The binder covered a surface formed by two helices and their connecting loop, where aliphatic and aromatic side chains lay among charged ones. The target was a CXXX repeat peptide modification system protein from Clostridium, possibly a single domain of it, and the binder was a nanobody. Structures and binding changes alike came from a prediction model's assessment of each variant's interface, not from measurement.

Target sequence: MNGKVVVEIDKKDRDKMSELYQKITSMKSLLGIWHNDDLIEINEKNWFQKRLSKDLKKSDKEYNNLWSYIVSKYNLDKKNIERYYLDFEECMIYLTD

Starting nanobody: QVQLAESGGGLVQAGGSLRLSCAASGRTSSILFLGWFRQAPGKERDFVAGIMRVGDGPYYADSVKGRFTITRDNYKNTLYLQMDSLKPEDTAVYYCKGYLDVQQRGLDSNVWGQGTLVTVSS

Computed backbone of the complex, before any changes:
Amino acid sequence: MNGKVVVEIDKKDRDKMSELYQKITSMKSLLGIWHNDDLIEINEKNWFQKRLSKDLKKSDKEYNNLWSYIVSKYNLDKKNIERYYLDFEECMIYLTD
Amino acid sequence: QVQLAESGGGLVQAGGSLRLSCAASGRTSSILFLGWFRQAPGKERDFVAGIMRVGDGPYYADSVKGRFTITRDNYKNTLYLQMDSLKPEDTAVYYCKGYLDVQQRGLDSNVWGQGTLVTVSS
């Protein structure tokens, strides 16, 4: 569902958001695939899953920090931070319901 | 679809070095993670080292940290494993494995190479 257009952001800022988003989604996908791989011994699954989950938590924090930066730079309402959506192709932030 | 081809295995004396290669072909942009696993006779396949296409890393099993180095040449779509200070317990068939970002859930999301034998003699 598309929201209301709020602001167009710099391509440089869009690129930073996109890179970190791709990193996060890649790690989430790998966690699912790794967990379901029957050929990997259970201790190896647990070890790698713990390591990757730690890296994912770190990247989530970085992504949240980057959103806070975007909200501040573009004078967005901090109260709506969880409702903003960034369209990477158009470099547009929308406010969703 | 993705194909993986390993090379570089062989016989080496303890303390020696080998460099394994894993050449990827096909839809290589779908590869999220490329890694090496190994299987010694009578044992299960163990993770050795791996690297993400995008992200932090590389990742190493504790048994090889400091001795093995994994690198990825994105231009050649080739994964390398430099194995230094080899020990007899490193003897195994080494497999390259790719984890794929597939569009449909339930499809095969990983691919194995055929393996390359590494024998470390004392």
């Amino acid at each position: 569902m598309n929201g209301k257009v709020v602001v167009e952001i710099d391509k440089k800022d869009r690129d930073k958001m996109s890179e970190l988003y791709q990193k996060i989604t890649s790690m989430k996908s790998l966690l699912g695939i790794w967990h379901n791989d029957d050929l990997i011994e259970i201790n190896e699954k647990n070890w790698f899953q713990k390591r990757l989950s730690k890296d994912l938590k770190k990247s989530d924090k970085e992504y949240n920090n980057l959103w806070s930066y975007i909200v501040s730079k573009y004078n967005l309402d901090k109260k709506n931070i969880e409702r903003y959506y960034l369209d990477f192709e158009e470099c547009m932030i929308y406010l969703t319901d | 679809q993705v194909q993986l081809a390993e090379s570089g295995g062989g016989l080496v004396q303890a303390g020696g070095s080998l460099r394994l290669s894993c050449a990827a072909s096909g839809r290589t942009s779908s590869i999220l993670f490329l890694g090496w696993f190994r299987q010694a006779p009578g044992k299960e396949r163990d993770f050795v080292a791996g690297i993400m296409r995008v992200g932090d890393g590389p990742y190493y099993a504790d048994s090889v940290k400091g001795r093995f180095t994994i690198t990825r040449d994105n231009y050649k779509n080739t994964l390398y494993l430099q194995m230094d200070s080899l020990k007899p317990e490193d003897t195994a068939v080494y497999y390259c494995k790719g984890y794929l970002d597939v569009q449909q859930r339930g499809l095969d999301s990983n691919v194995w190479g055929q393996g390359t034998l590494v024998t470390v003699s004392s």

Numbering ran sequentially along each chain, not by an antibody scheme, and residues belong to the binder unless marked as the target's. Each variant was made from the working design, the best so far. Initially this was the starting nanobody, which the model could not place reliably on the target.

Variant 1 combined P58G in CDR2 with Y99E, S109R and N110L in CDR3, none of which had established contacts to replace. It was less likely to bind, by the model. Its placement remained uncertain, so contacts offered no explanation.

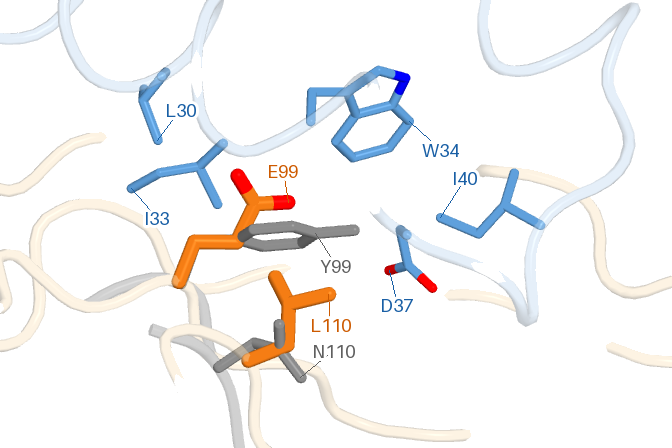
Y99E and N110L with target Leu30, Ile33, Trp34, Asp37 and Ile40, showing old side chains in gray, new ones in orange and target residues in blue. Only one of the repeated predictions is pictured each time, with dashes for its possible hydrogen bonds; the description keeps to bonds found in a majority of the models.

Variant 2 paired Y99E with G55Q in CDR2, again at positions without known contacts. The predicted effect was negative. No dependable binding mode emerged, and neither swap could be singled out.

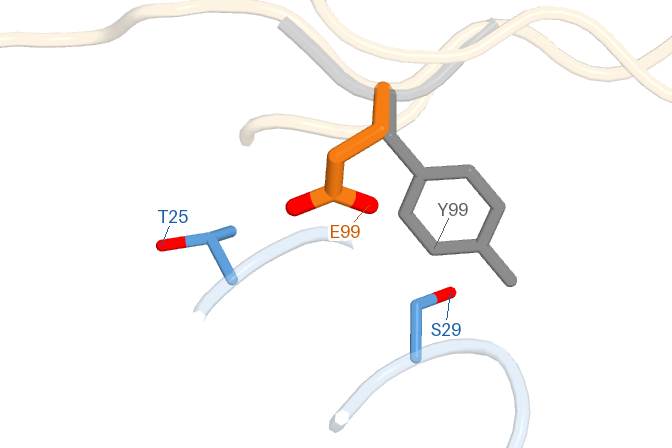
Y99E with target Thr25 and Ser29, the old binder laid onto the new pose.

Variant 3 carried Y99D and R105S, both in CDR3 of the still unplaced nanobody. The pair was expected to enhance affinity and became the working design. The binder now had a defined position, with Asp99 lying against target Leu30 and Ile33 and hydrogen bonding to target Trp34, while Ser105 made no lasting contact. A short carboxylate accepting a bond from the indole NH plausibly anchored the loop, although removing Arg105 may also have contributed.

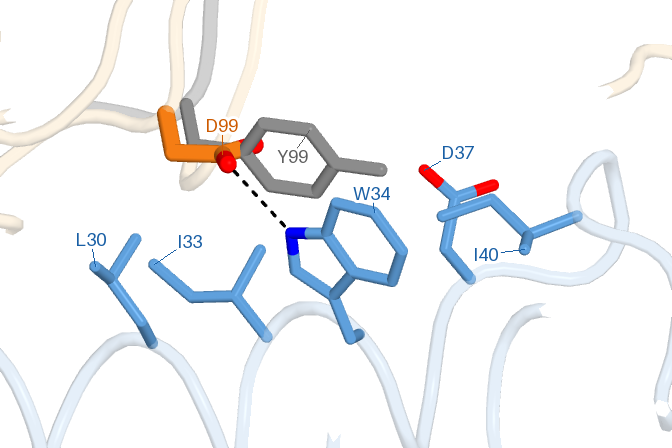
Y99D with target Leu30, Ile33, Trp34, Asp37 and Ile40.

In variant 4, N110Y replaced a CDR3 asparagine that hydrogen bonded to target Asp37. It was predicted to bind much more tightly and was carried forward. Tyr110 rested against target Ile33 and Asp37, and framework Trp112 gained a hydrogen bond to that aspartate. Framework Arg45 met target Leu39 and formed a backbone hydrogen bond with target Glu41, though Tyr59 lost contact with target Asp55. The ring probably covered the exposed isoleucine better than a small amide could.

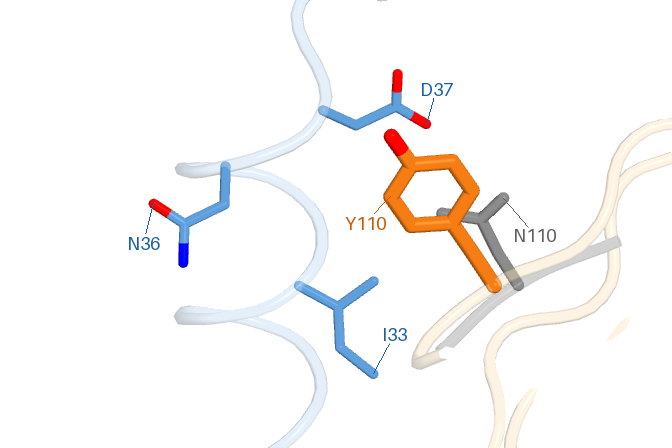
N110Y with target Ile33, Asn36 and Asp37.

Variant 5 introduced L34M in CDR1, M52L and G57L in CDR2, and L107G in CDR3. Of the old residues, only Met52 had steady contacts, with target Ser26, Met27 and Leu30. The set was predicted to be helpful, and all four swaps entered the working design. Leu52 grazed those residues and target Lys23, Leu57 lay against that lysine, and Met34 and Gly107 made no steady contact. Tyr59 regained target Asp55, while Arg45 lost its backbone bonds to the target loop and Asp46 moved away from the like-charged target Glu41. A slight reseating may have helped, but no single swap could be credited.

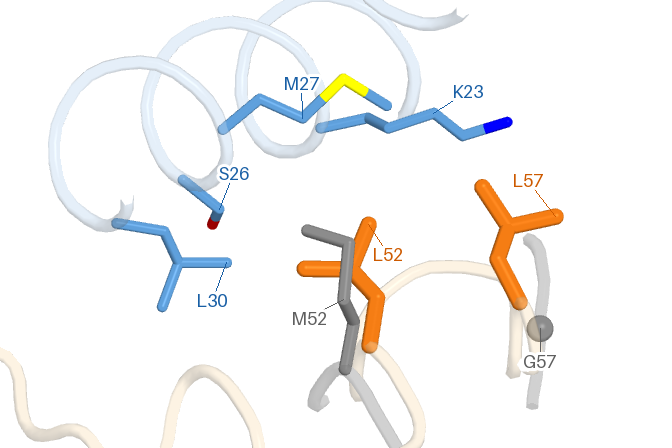
M52L and G57L with target Lys23, Ser26, Met27 and Leu30.

Variant 6, Y59L, replaced a CDR2 tyrosine that touched target Arg51, Leu52 and Asp55 and hydrogen bonded to the last. The swap was expected to reduce affinity. Leu59 reached only target Phe48 and Arg51, and Phe33 lost contact with that phenylalanine. Leucine probably lacked both the reach and the hydroxyl needed to engage the aspartate.

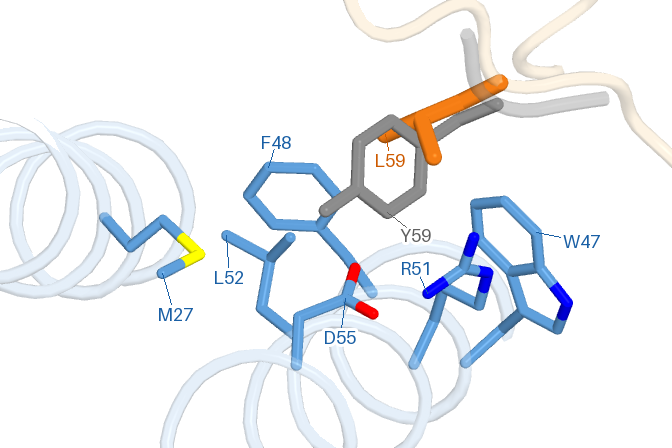
Y59L with target Phe48, Arg51, Leu52 and Asp55.

Variant 7 combined D99F, at the residue bonded to target Trp34, with S109W, where serine only brushed target Ile33. It was far less likely to bind, by the model. Phe99 contacted target Leu30, Ile33, Trp34 and Ile40, and Trp109 leaned on the same isoleucine as the serine had. However, the hydrogen bond from position 99 vanished, and Trp112 lost its hold on target Asp37. The added nonpolar contact apparently could not replace these polar interactions.

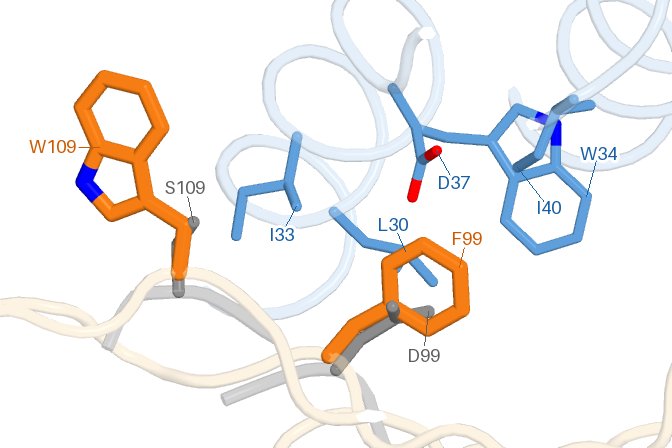
D99F and S109W with target Leu30, Ile33, Trp34, Asp37 and Ile40.

In variant 8, D99R and Y110I changed two residues flanking target Ile33, which also engaged target Trp34 and Asp37, respectively. The predicted effect was strongly negative, and the model could no longer place the binder. Reversing the charge at 99, losing the ring at 110, or both could have been responsible.

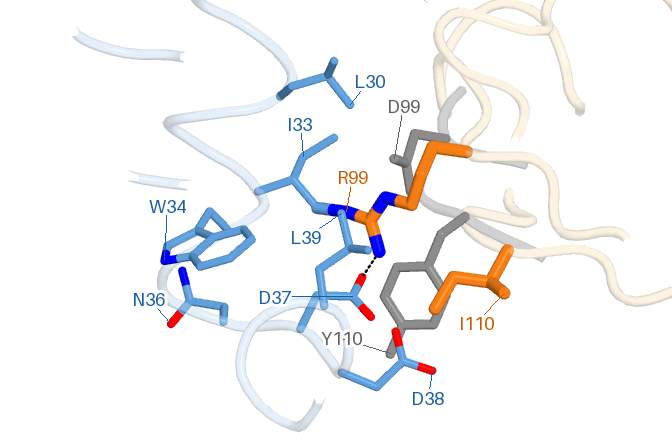
D99R and Y110I with target Leu30, Ile33, Trp34 and Asp37.

Variant 9 paired D99S with L100V, exchanging the partner of target Trp34 and a CDR3 leucine that skimmed target Ile33. It was predicted to bind much more weakly, with no reliable placement. Serine is polar but uncharged and may have been too short to stand in for aspartate, although the valine's share was unknown.

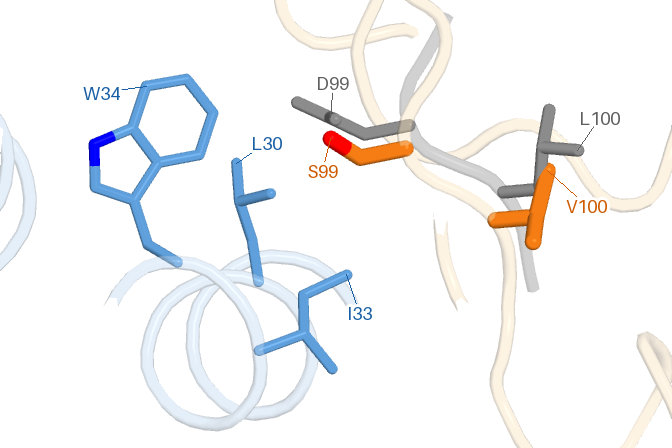
D99S and L100V with target Leu30, Ile33 and Trp34.

Variant 10 made D99W alone, at the aspartate lying beside target Leu30, Ile33 and Trp34. This was predicted to be very harmful. Trp99 touched all of these and target Ile40, and Leu32 and Phe33 gained contacts, but the hydrogen bond was gone. Framework Phe37 also lost target Trp34, and Tyr110 lost target Ile33. The isolated swap suggested that this site needed a compact hydrogen bond acceptor and that bulk displaced its neighbors.

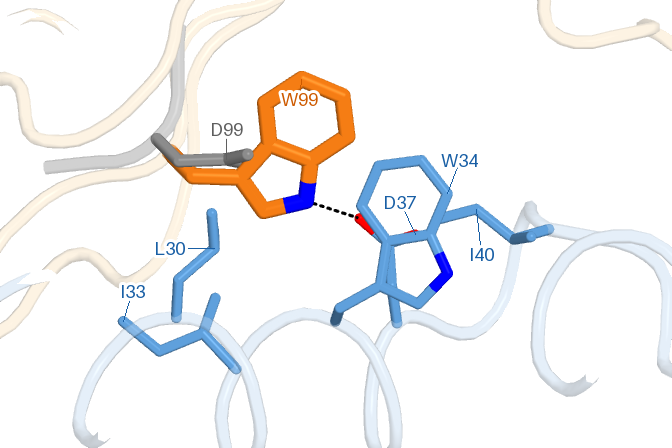
D99W with target Leu30, Ile33, Trp34 and Ile40.

Variant 11, Y59W, enlarged the residue bonded to target Asp55. Weaker binding was predicted. Trp59 spread over target Trp47, Phe48, Arg51 and Leu52 but left the aspartate, and framework Phe47 lost its backbone hydrogen bond to target Glu44. As with leucine, the missing hydroxyl was a likely cause, and a ring alone seemed insufficient.

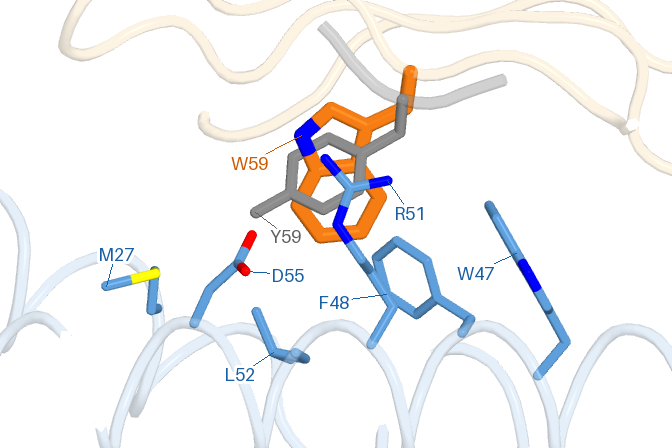
Y59W with target Trp47, Phe48, Arg51, Leu52 and Asp55.

Variant 12 combined L57R and L100F, at leucines that lay against target Lys23 and brushed target Ile33, respectively. Together they were expected to reduce affinity. Arg57 formed a salt bridge with target Asp55 but also approached target Arg51, while Phe100 remained marginal. Repulsion between the arginines may have offset the salt bridge, though the two swaps were not separated.

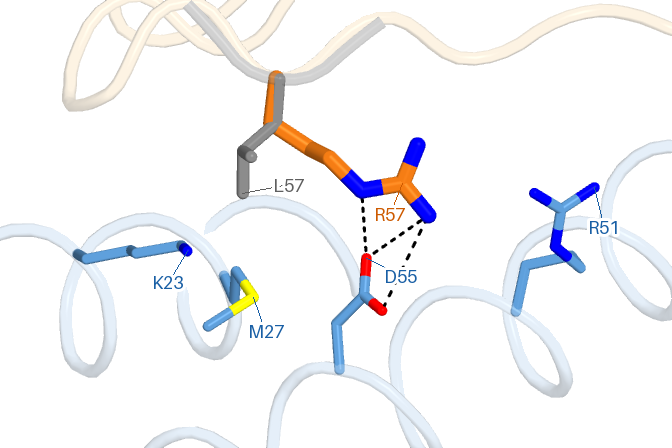
L57R with target Lys23, Arg51 and Asp55.

In variant 13, L57Y alone replaced the leucine on target Lys23. Predicted binding was essentially unchanged, and the working design was kept. Tyr57 made no steady contact, while Arg45 recovered its backbone bond to target Glu41 and Asp46 moved near that glutamate. The lysine contact therefore appeared dispensable.

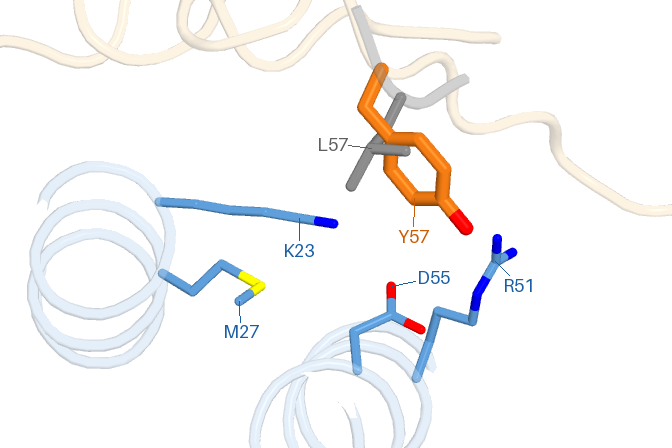
L57Y with target Lys23, Met27, Arg51 and Asp55.

Variant 14, S109V, changed the serine at the edge of target Ile33. It was predicted to be harmless but no better, and was not adopted. Val109 met the isoleucine more fully, suggesting that extra contact at this rim added little.

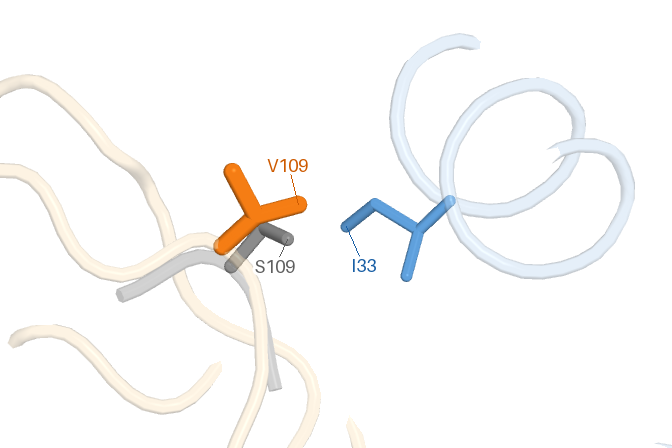
S109V with target Ile33.

Variant 15, F33L, replaced a CDR1 ring that lay against target Leu30 and Phe48. The model found it much less likely to bind and gave it no dependable position. Because leucine is also hydrophobic, the ring's size and flat shape probably mattered in spanning the two target helices.

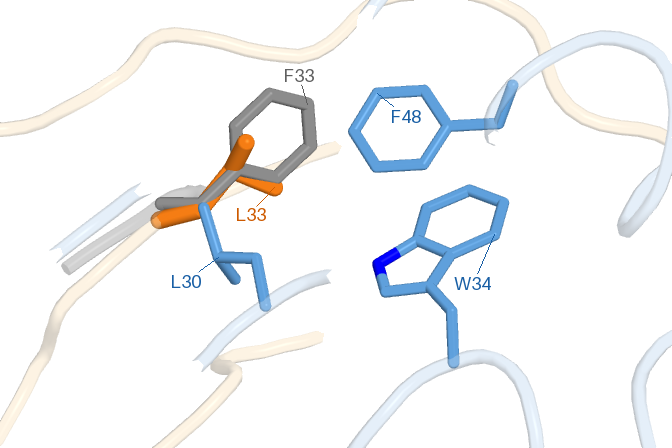
F33L with target Leu30, Trp34 and Phe48.

Variant 16 joined F33L to Q104L, at a CDR3 glutamine with no steady target contact. A large loss of affinity was expected, and the placement was again uncertain. Losing the ring was enough to account for this, and Leu104 provided no evident rescue.

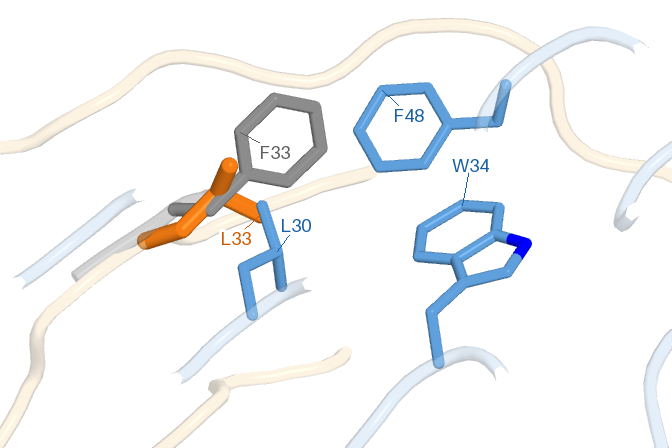
F33L with target Leu30, Trp34 and Phe48.

Variant 17 carried L52V and L100M, at leucines that lightly touched the target's first helix, around Met27 and Ile33 respectively. The predicted effect was negative. Val52 retained only target Leu30, Met100 stayed marginal, and Tyr59 no longer lay against target Asp55. The shorter valine may have filled its space less well, but its effect was not isolated.

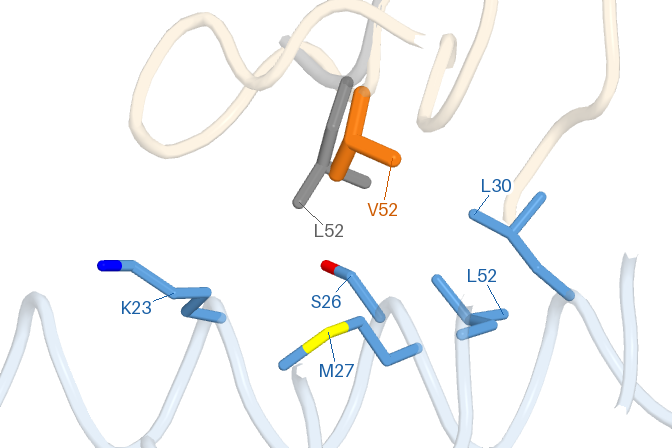
L52V with target Lys23, Ser26, Met27 and Leu30.

Variant 18, Y110F, removed the hydroxyl from the ring resting on target Ile33 and Asp37. The predicted effect was neutral, and tyrosine was retained. Phe110 kept the same contacts, implying that the ring supplied the benefit here.

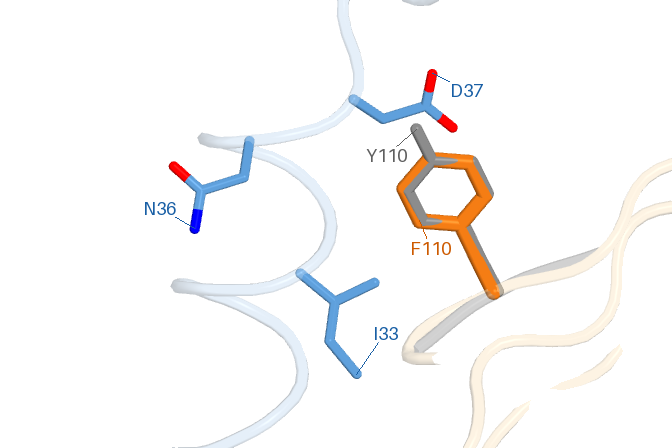
Y110F with target Ile33, Asn36 and Asp37.

The best design overall was variant 5, carrying L34M, M52L, G57L, Y99D, R105S, L107G and N110Y. It was predicted to bind far more tightly than the starting nanobody, although its modelled interface was only moderately confident.

Final nanobody: QVQLAESGGGLVQAGGSLRLSCAASGRTSSILFMGWFRQAPGKERDFVAGILRVGDLPYYADSVKGRFTITRDNYKNTLYLQMDSLKPEDTAVYYCKGDLDVQQSGGDSYVWGQGTLVTVSS

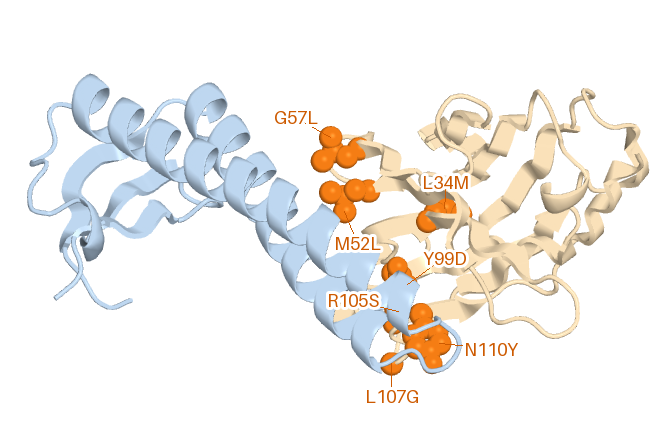
The whole final complex, with the target in pale blue, the binder in pale orange and side chains that differ from the start as orange spheres.

The predictions favored a binder that covered the target's hydrophobic patch of Leu30, Ile33, Trp34 and Phe48 while satisfying its polar groups. They favored phenylalanine at 33 to span the helices, aspartate at 99 to bond with target Trp34, tyrosine or phenylalanine at 110 over target Ile33, and tyrosine at 59 to reach target Asp55. In support, framework Phe37 and Phe47 lay against target Trp34, and Lys97 and Trp112 held target Asp37 by a salt bridge and a hydrogen bond, though none of these was varied. Positions 57 and 109 tolerated tyrosine and valine, respectively, without predicted gain. The predictions argued against bulky rings at 99, leucine at 33, leucine or tryptophan at 59 and, less certainly, a positive charge near target Arg51 or a shorter side chain at 52. Broader nonpolar contact was not favored where it cost the hydrogen bonds to target Trp34 or Asp55.